The target was ribosome maturation factor RimM from Hyphomicrobiales.

Target sequence: MGKSKDNFVRLATIAAAHGIKGDVKLVVFTADPLGLSSYGKLFDENGRSFKIDHIRKTGNAVIAHFSGIDDRSHAEALNGIALYVDRQQLPDDLEEDEFYQTDLIGLRVRDENNGHVIGKVNAVFDFGGGDILELKIEGEGLKLIPFSKAAVPEIDIGEGFISIDRVAAGLVDDDLDSGHEEEQ

Starting minibinder: QYNLFTLLTEEEAFKQWLSYLEAIIDDPDEFKKVKEEMKEAKKKGNIQEILKIMVKYYRKFKEKNQ

Co-folded model of the target and the binder:
């Protein structure tokens, strides 16, 4: 189960059938959703391959047609399937603000204000960008923060930590809301 | 599990969150209501309410497709 997936990156998830001709709605995890078709074959967790024949954006929804999926019943059977590509088809170099999930889970969490380690990264909720970290904070249990530049000002994989701004992350909710009270 | 994540700005993340919700919420009236809730929370700077909404729908989608 884990071998082939160690080299694959999830680019989308099939959310729902769309229409009667086999189209589906996708949640896309790439910066350019319509470029998803340029990766050739996509694969599910079981190794089944999919090829996008056409992809379009309708409102905020991304609609795709896969080769051979030509009616609604077949499209509905695909709901929930995660679609992956071989990592080698992706750029070798990560941009400064790109990270792998396996590199984030387990990192120590440091409060940027005082430098103290206050917990660890427990899990990640993956929305195809704008991810949410679940932190296990000593004495406070599990807390959610956005994976954003404001809430996580520093990430150091090599030293094994992230630094968080507890105010920007919304963790200071006992009436001390410095910096976000405003109109303007 | 091996997923590539990008550290986004607050505005980029908000757009992605709305896109995710529109993709997984089938009822247009429900999506319209949730979109307004998300916008209200953003205007007030209530990030925790936004995160709770997102995790709620993430879990609903996962349960529906198991």
């Amino acid at each position: 189960m884990g071998k082939s997936k160690d080299n694959f990156v999830r680019l989308a998830t099939i959310a729902a059938a769309h229409g009667i001709k086999g189209d589906v709605k996708l949640v896309v995890f790439t910066a350019d959703p319509l470029g998803l078709s340029s990766y050739g074959k996509l694969f599910d967790e079981n190794g089944r391959s999919f090829k996008i024949d056409h992809i379009r954006k309708t409102g905020n929804a991304v609609i795709a047609h896969f080769s051979g999926i030509d009616d609604r019943s077949h499209a509905e059977a695909l709901n929930g399937i995660a679609l992956y590509v071989d990592r080698q088809q992706l750029p070798d170099d990560l941009e400064e603000d790109e990270f792998y999930q396996t590199d984030l889970i387990g990192l120590r969490v440091r409060d940027e204000n005082n430098g103290h380690v206050i917990g660890k990264v427990n899990a990640v909720f993956d929305f195809g960008g704008g991810d949410i970290l679940e932190l296990k904070i000593e004495g406070e249990g599990l807390k959610l923060i956005p994976f954003s530049k404001a809430a996580v000002p520093e990430i150091d994989i090599g030293e094994g930590f992230i630094s968080i701004d507890r105010v920007a992350a919304g963790l200071v909710d006992d009436d001390l809301d410095s910096g976000h009270e405003e109109e303007q | 599990q091996y997923n590539l994540f990008t550290l986004l700005t607050e505005e980029e993340a908000f757009k992605q969150w709305l896109s995710y919700l529109e993709a997984i919420i089938d009822d247009p009236d429900e999506f319209k209501k949730v979109k307004e809730e998300m916008k209200e929370a953003k205007k007030k700077g209530n990030i925790q309410e936004i995160l709770k909404i997102m995790v709620k729908y993430y879990r609903k989608f996962k349960e529906k497709n198991q």

All structures were computer models, and the effects on binding were predicted from them, not measured.

## Trial 1: D26G, L51G

With D26G and L51G, the binder was predicted to bind far worse than the starting design, which remained the template. In helix 3, L51 had rested against target I132, L144, I145 and P146; glycine only grazed the first two. Loop residue D26 had hardly reached the target, so uncovering this hydrophobic patch was the likelier cause, although the replacements were not separated.

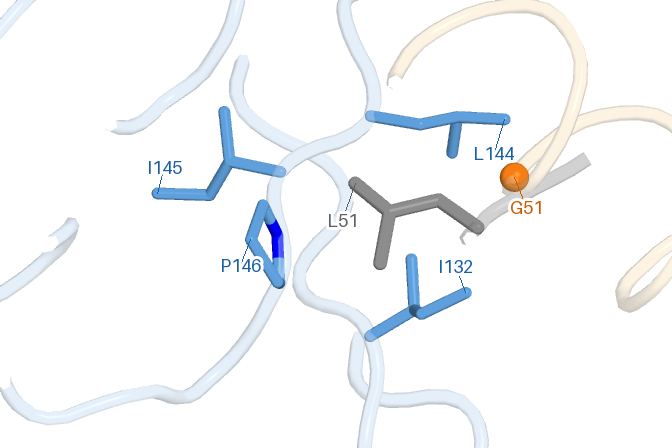
L51G, with the old side chain in gray, the new residue in orange and target I132, L144, I145 and P146 in blue. Throughout, dashed lines are the polar contacts of just the one model drawn; a bond that most other predictions lack is treated as absent in the text.

## Trial 2: K44H, Y58H

K44H and Y58H ranked far below the template. Binder position 44, in helix 2, had no consistent contact before or after. In helix 3, Y58 had lain across target F125, D126 and F127, whereas histidine met only F127. The smaller ring probably covered too little of this largely aromatic surface.

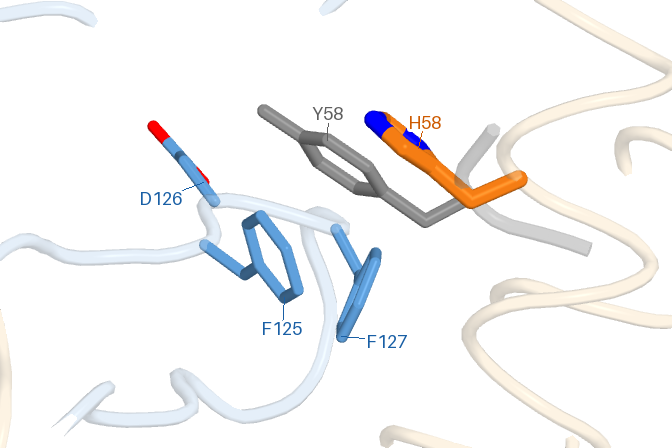
Y58H beside target F125, D126 and F127.

## Trial 3: F5L, Q16G

F5L and Q16G improved the modelled interface, and this design became the template. On the binder's strand, L5 kept the backbone hydrogen bond to target F99 and the packing against Q101, V124, D131 and F147, giving up L104 and D126. In helix 1, G16 lost glutamine's hydrogen bonds to the backbone of target V28, F127 and G128. These losses did not explain the gain, though new hydrogen bonds from binder E10 to target S148 and A150 may have contributed.

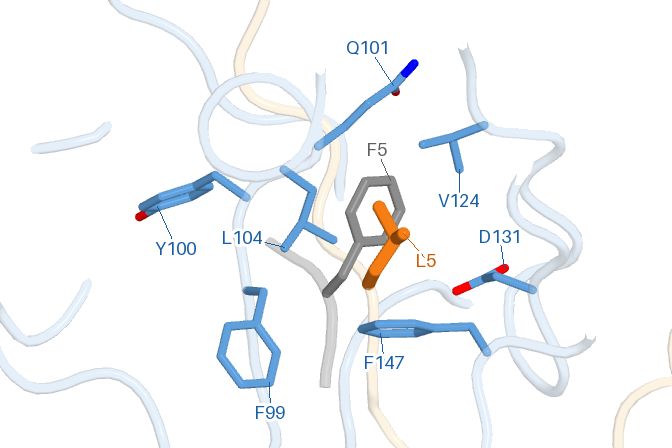
F5L among target F99, Q101, L104, V124, D131 and F147.

## Trial 4: N3W, M54L

The pair N3W and M54L came out behind in the prediction. At binder loop position 3, tryptophan preserved the backbone pairing with target Q101 and added contact with D126, but lost asparagine's side-chain hydrogen bond to Q101. In helix 3, L54 touched target F127 and I132 as methionine had, while nearby L51 slipped off target P146. Either loss could have mattered.

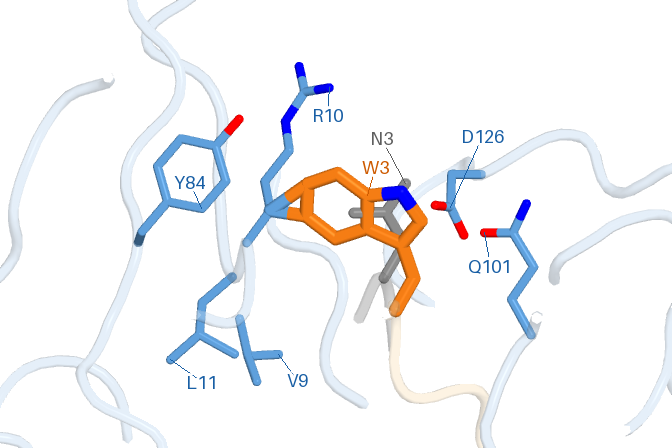
N3W near target V9, R10, Q101 and D126.

## Trial 5: L8Y, G16A

L8Y with G16A ranked lower than the template. The loop tyrosine reached further than leucine, hydrogen-bonding to the backbone of target D131 and F147, and A16 in helix 1 settled against target G129. However, binder Y2, N3 and L7 lost packing against target Y100, Q101 and D97, respectively. Accommodating the added bulk may have disturbed the binder's N-terminal segment.

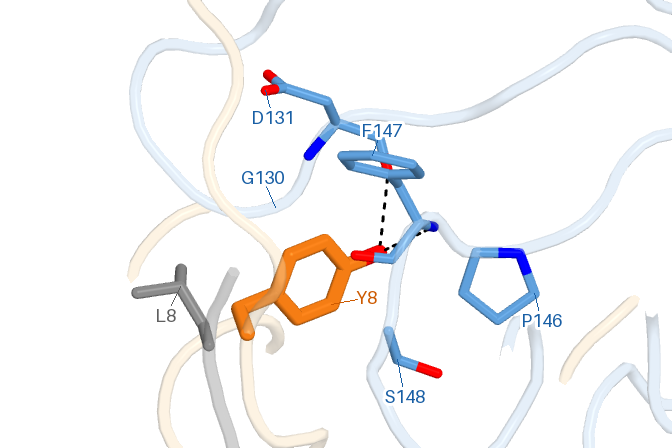
L8Y with target G130, D131, P146, F147 and S148, the old binder superimposed on the new pose.

## Trial 6: L7M, L8F

L7M and L8F left the prediction about level, and the template was kept. M7 occupied much the same site as leucine, by target F147 and I155, and also reached F99 and V152. Its loop neighbour F8 stayed against target G129 but lost the backbone hydrogen bond to K149. The gains and losses may have cancelled.

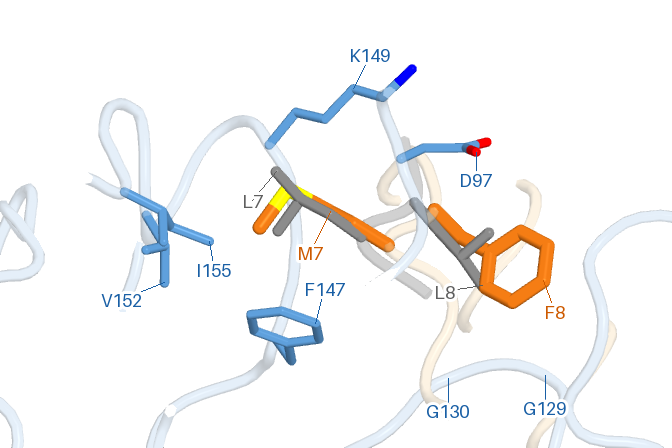
L7M and L8F near target D97, G129, F147, K149, V152 and I155.

## Trial 7: Y2P, L4K

The design carrying Y2P and L4K was predicted to bind better and became the template. On the strand, K4 retained leucine's contacts with target L94 and Y100 and added salt bridges to D93 and E98. Lysine's hydrocarbon stem and charged tip plausibly suited this mixed surface.

In the preceding loop, P2 lay against target L11, L90 and Y100, whereas tyrosine had engaged V9, R10, R87 and Y100. Binder Q1 and N3 also gained backbone hydrogen bonds to target A31 and F29, respectively. Neither replacement could be credited alone.

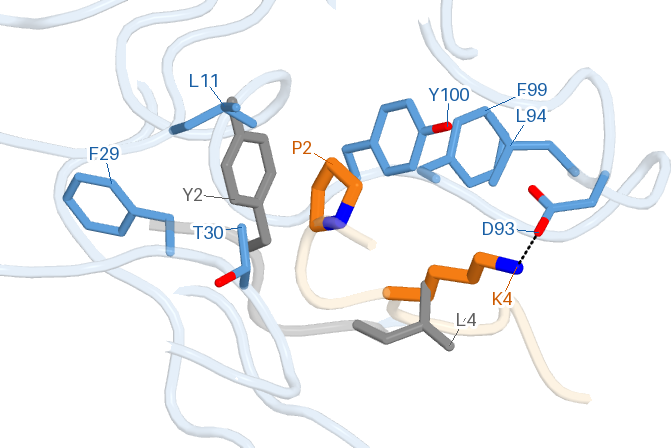
Y2P and L4K with target L11, D93, L94 and Y100, the old binder overlaid on the new pose.

## Trial 8: L5R, L8W

After L5R and L8W, the modelled interface deteriorated sharply. On the strand, R5 formed salt bridges with target D126 and D131 but lost leucine's packing against V124 and F147. W8 kept the loop's contacts and added target G130. Charge pairing may have been a poor substitute for hydrophobic packing, though the bulky tryptophan could also have contributed.

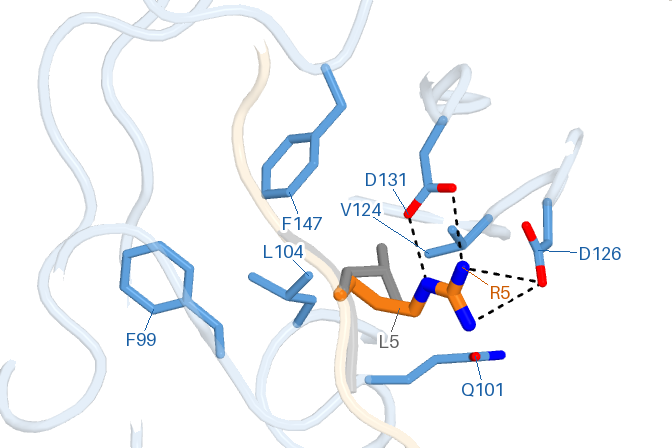
L5R among target V124, D126, D131 and F147.

## Trial 9: I47A, L51W

I47A and L51W, both in helix 3, came out far behind in the prediction. Alanine gave up isoleucine's contacts with target P146 and A169. W51 still covered leucine's patch and hydrogen-bonded to the backbone of target L144, but binder Q48 lost its bonds to target L144 and A169. Shrinking one side chain while enlarging its neighbour probably upset the helix's fit.

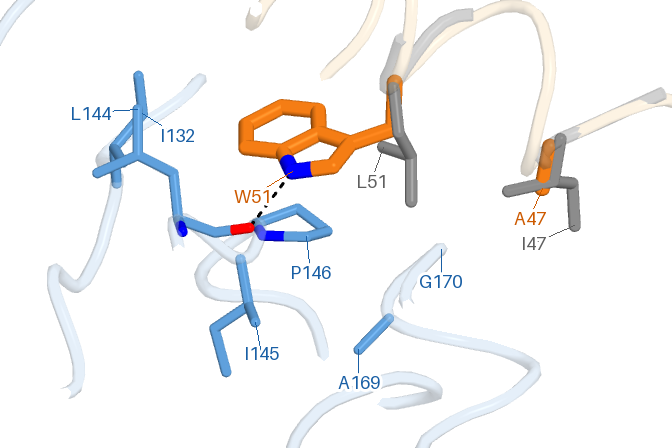
L51W and I47A facing target I132, L144, P146 and A169, the old binder superimposed on the new pose.

## Trial 10: Q1H, Q48I

Predicted binding was much worse with Q1H and Q48I. At the binder's N-terminus, histidine lost hydrogen bonds to target A31, Y39 and D93. In helix 3, I48 still touched target G170 but lacked the amide that had bonded to the backbone of target L144 and A169. Lost hydrogen bonding at either site could have accounted for the drop.

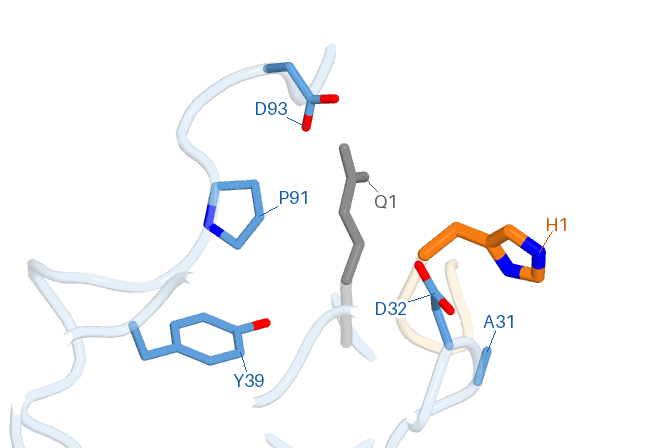
Q1H near target A31, D32, Y39 and D93.

## Trial 11: N3Y, L8H

The loop replacements N3Y and L8H ranked lower than the template. Y3 kept the backbone pairing with target Q101 but lost asparagine's hydrogen bonds to F29 and A31. H8 remained against target G129 without the backbone bond to K149. The rings may have fitted these backbone-bonded loops less well.

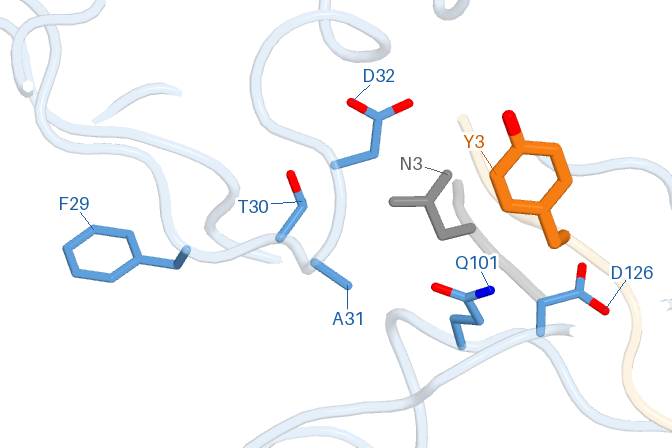
N3Y beside target F29, T30, A31 and Q101.

## Trial 12: Q1S, W17Q

Q1S and W17Q came out ahead in the prediction and were carried into the template. The terminal serine made no lasting contact, dropping glutamine's hydrogen bonds. In helix 1, Q17 kept the bond to the backbone of target G130 but shed tryptophan's packing against F127, I132 and P146.

Further along that helix, S19, Y20 and E22 gained contacts with target N60, V27 and K25, respectively, so the helix may have seated better. Since the bonds from binder Q1 appeared dispensable here, Q48I became the likelier cause of the drop in trial 10.

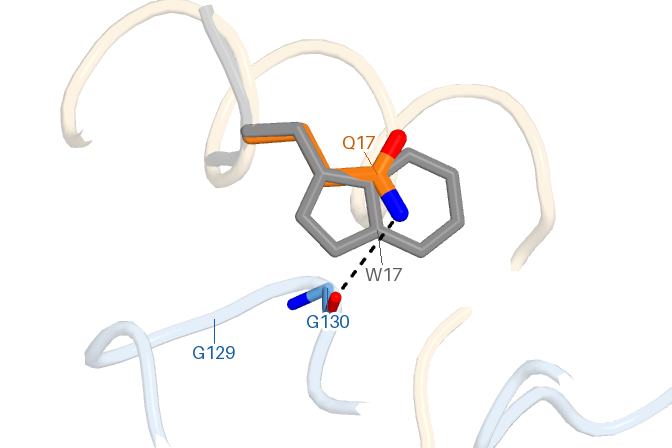
W17Q next to target G129 and G130, the old binder overlaid on the new pose.

## Trial 13: L5E, E22K

With L5E and E22K, the design was predicted to bind worse. E5 retained the strand's packing but brought a negative charge near target D126 and D131, probably causing repulsion. In helix 1, K22 lost glutamate's contacts with target K25, N60 and A61, a second possible cost.

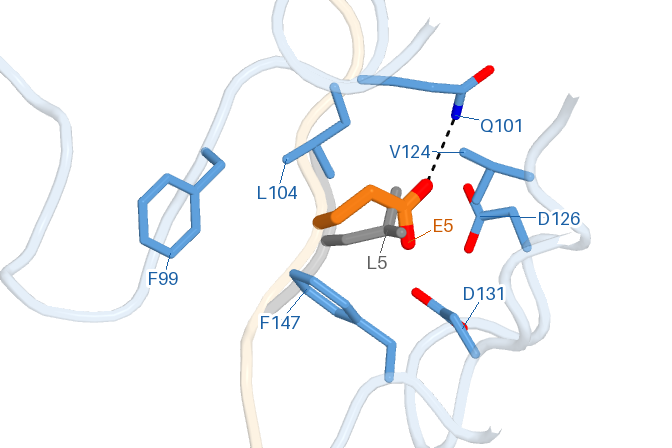
L5E among target Q101, V124, D126, D131 and F147, the old binder superimposed on the new pose.

## Trial 14: Y58R, N65S

Y58R and N65S, in helix 3, ranked roughly even with the template and were not kept. Like tyrosine, R58 spanned target F125 and F127. Taken with the histidine in trial 2, this suggested that reach mattered more than aromaticity. S65 lost contact with target N79 and G80 at no evident net cost.

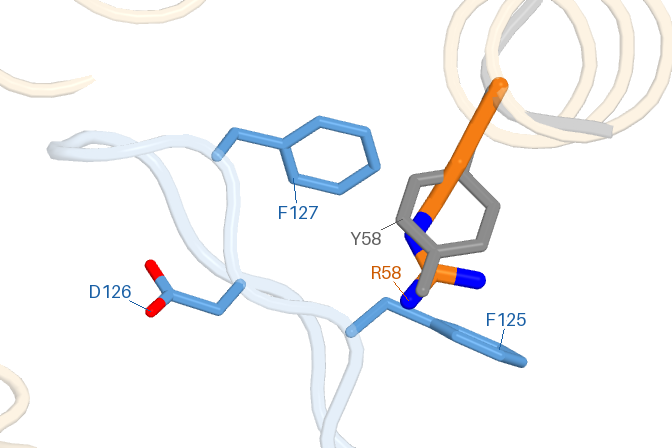
Y58R against target F125, D126 and F127, the old binder overlaid on the new pose.

## Trial 15: T9E, F61Y

The modelled interface deteriorated greatly with T9E and F61Y. Loop residue E9 formed a salt bridge with target K149, which threonine had only brushed. In helix 3, however, Y61 lost phenylalanine's packing against target T13 and A15. The added hydroxyl may have been hard to accommodate there, though its effect was not isolated.

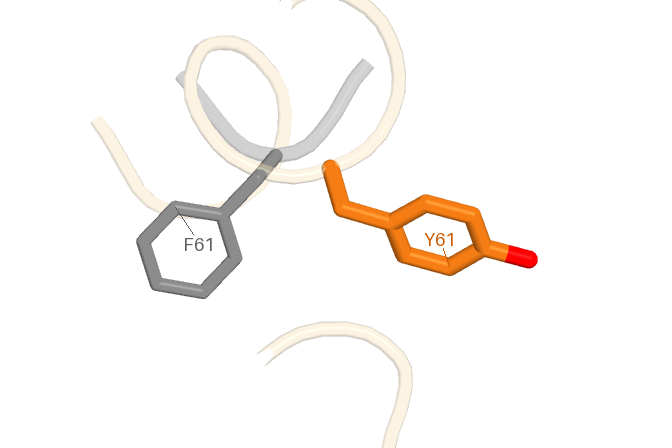
F61Y, with the old binder superimposed on the new pose and no target residue near enough to draw.

## Trial 16: K4E, L8F

K4E and L8F fell behind the template in the prediction. On the strand, E4 still touched target L94 and Y100, but the salt bridge to E98 gave way to a meeting of like charges. F8 kept leucine's loop contacts and had been part of a neutral pair in trial 6, pointing to the charge reversal as the likelier cause.

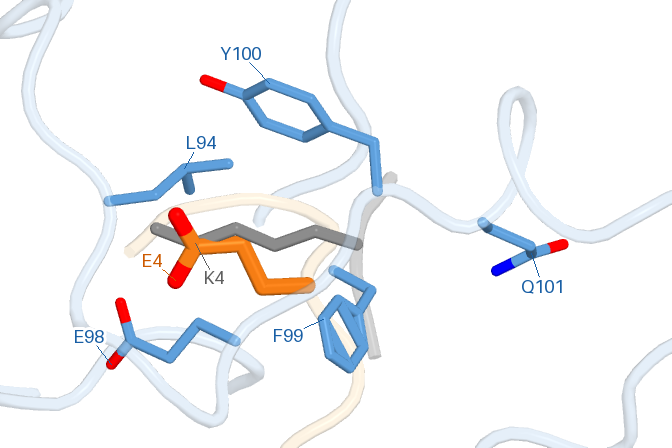
K4E beside target L94, E98 and Y100.

## Final design

The best design came from trial 12. It carried Q1S, Y2P, L4K, F5L, Q16G and W17Q, ranked far above the start, and had a confidently predicted interface.

Final sequence: SPNKLTLLTEEEAFKGQLSYLEAIIDDPDEFKKVKEEMKEAKKKGNIQEILKIMVKYYRKFKEKNQ

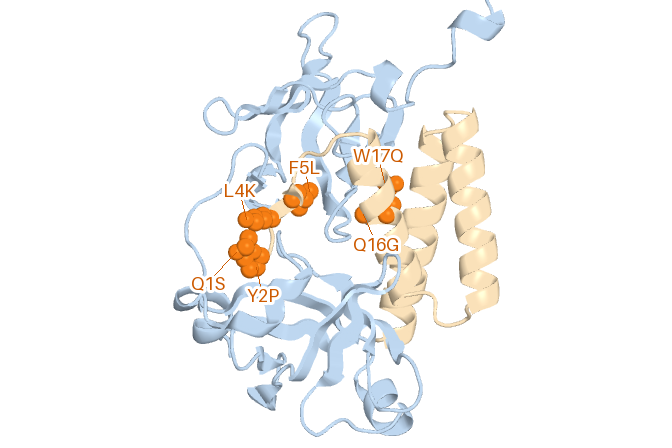
The final complex, with the target in pale blue, the binder in pale orange and side chains changed from the start as orange spheres.

Because replacements came in pairs, preferences at single positions remained inferences. Near the binder's N-terminus, the predictions favored backbone pairing from positions 3, 5, 7 and 8 to target Q101, F99, D97 and K149, respectively. They also favored lysine at 4, facing target E98, and leucine at 5, against target V124 and F147. Designs with an acid at 4, either charge at 5 or a large ring at 3 ranked lower, and none with a ring at 8 came out ahead.

In helix 1, the predictions favored the smaller G16 and Q17, with S19, Y20 and E22 engaging the target. In helix 3, they favored aliphatic I47 and L51 around target P146, a hydrogen-bonding amide at 48, a side chain at 58 long enough to span target F125 and F127, and phenylalanine at 61. The main thing to avoid was giving up this helix's packing or hydrogen bonds at those positions, even for a new salt bridge elsewhere.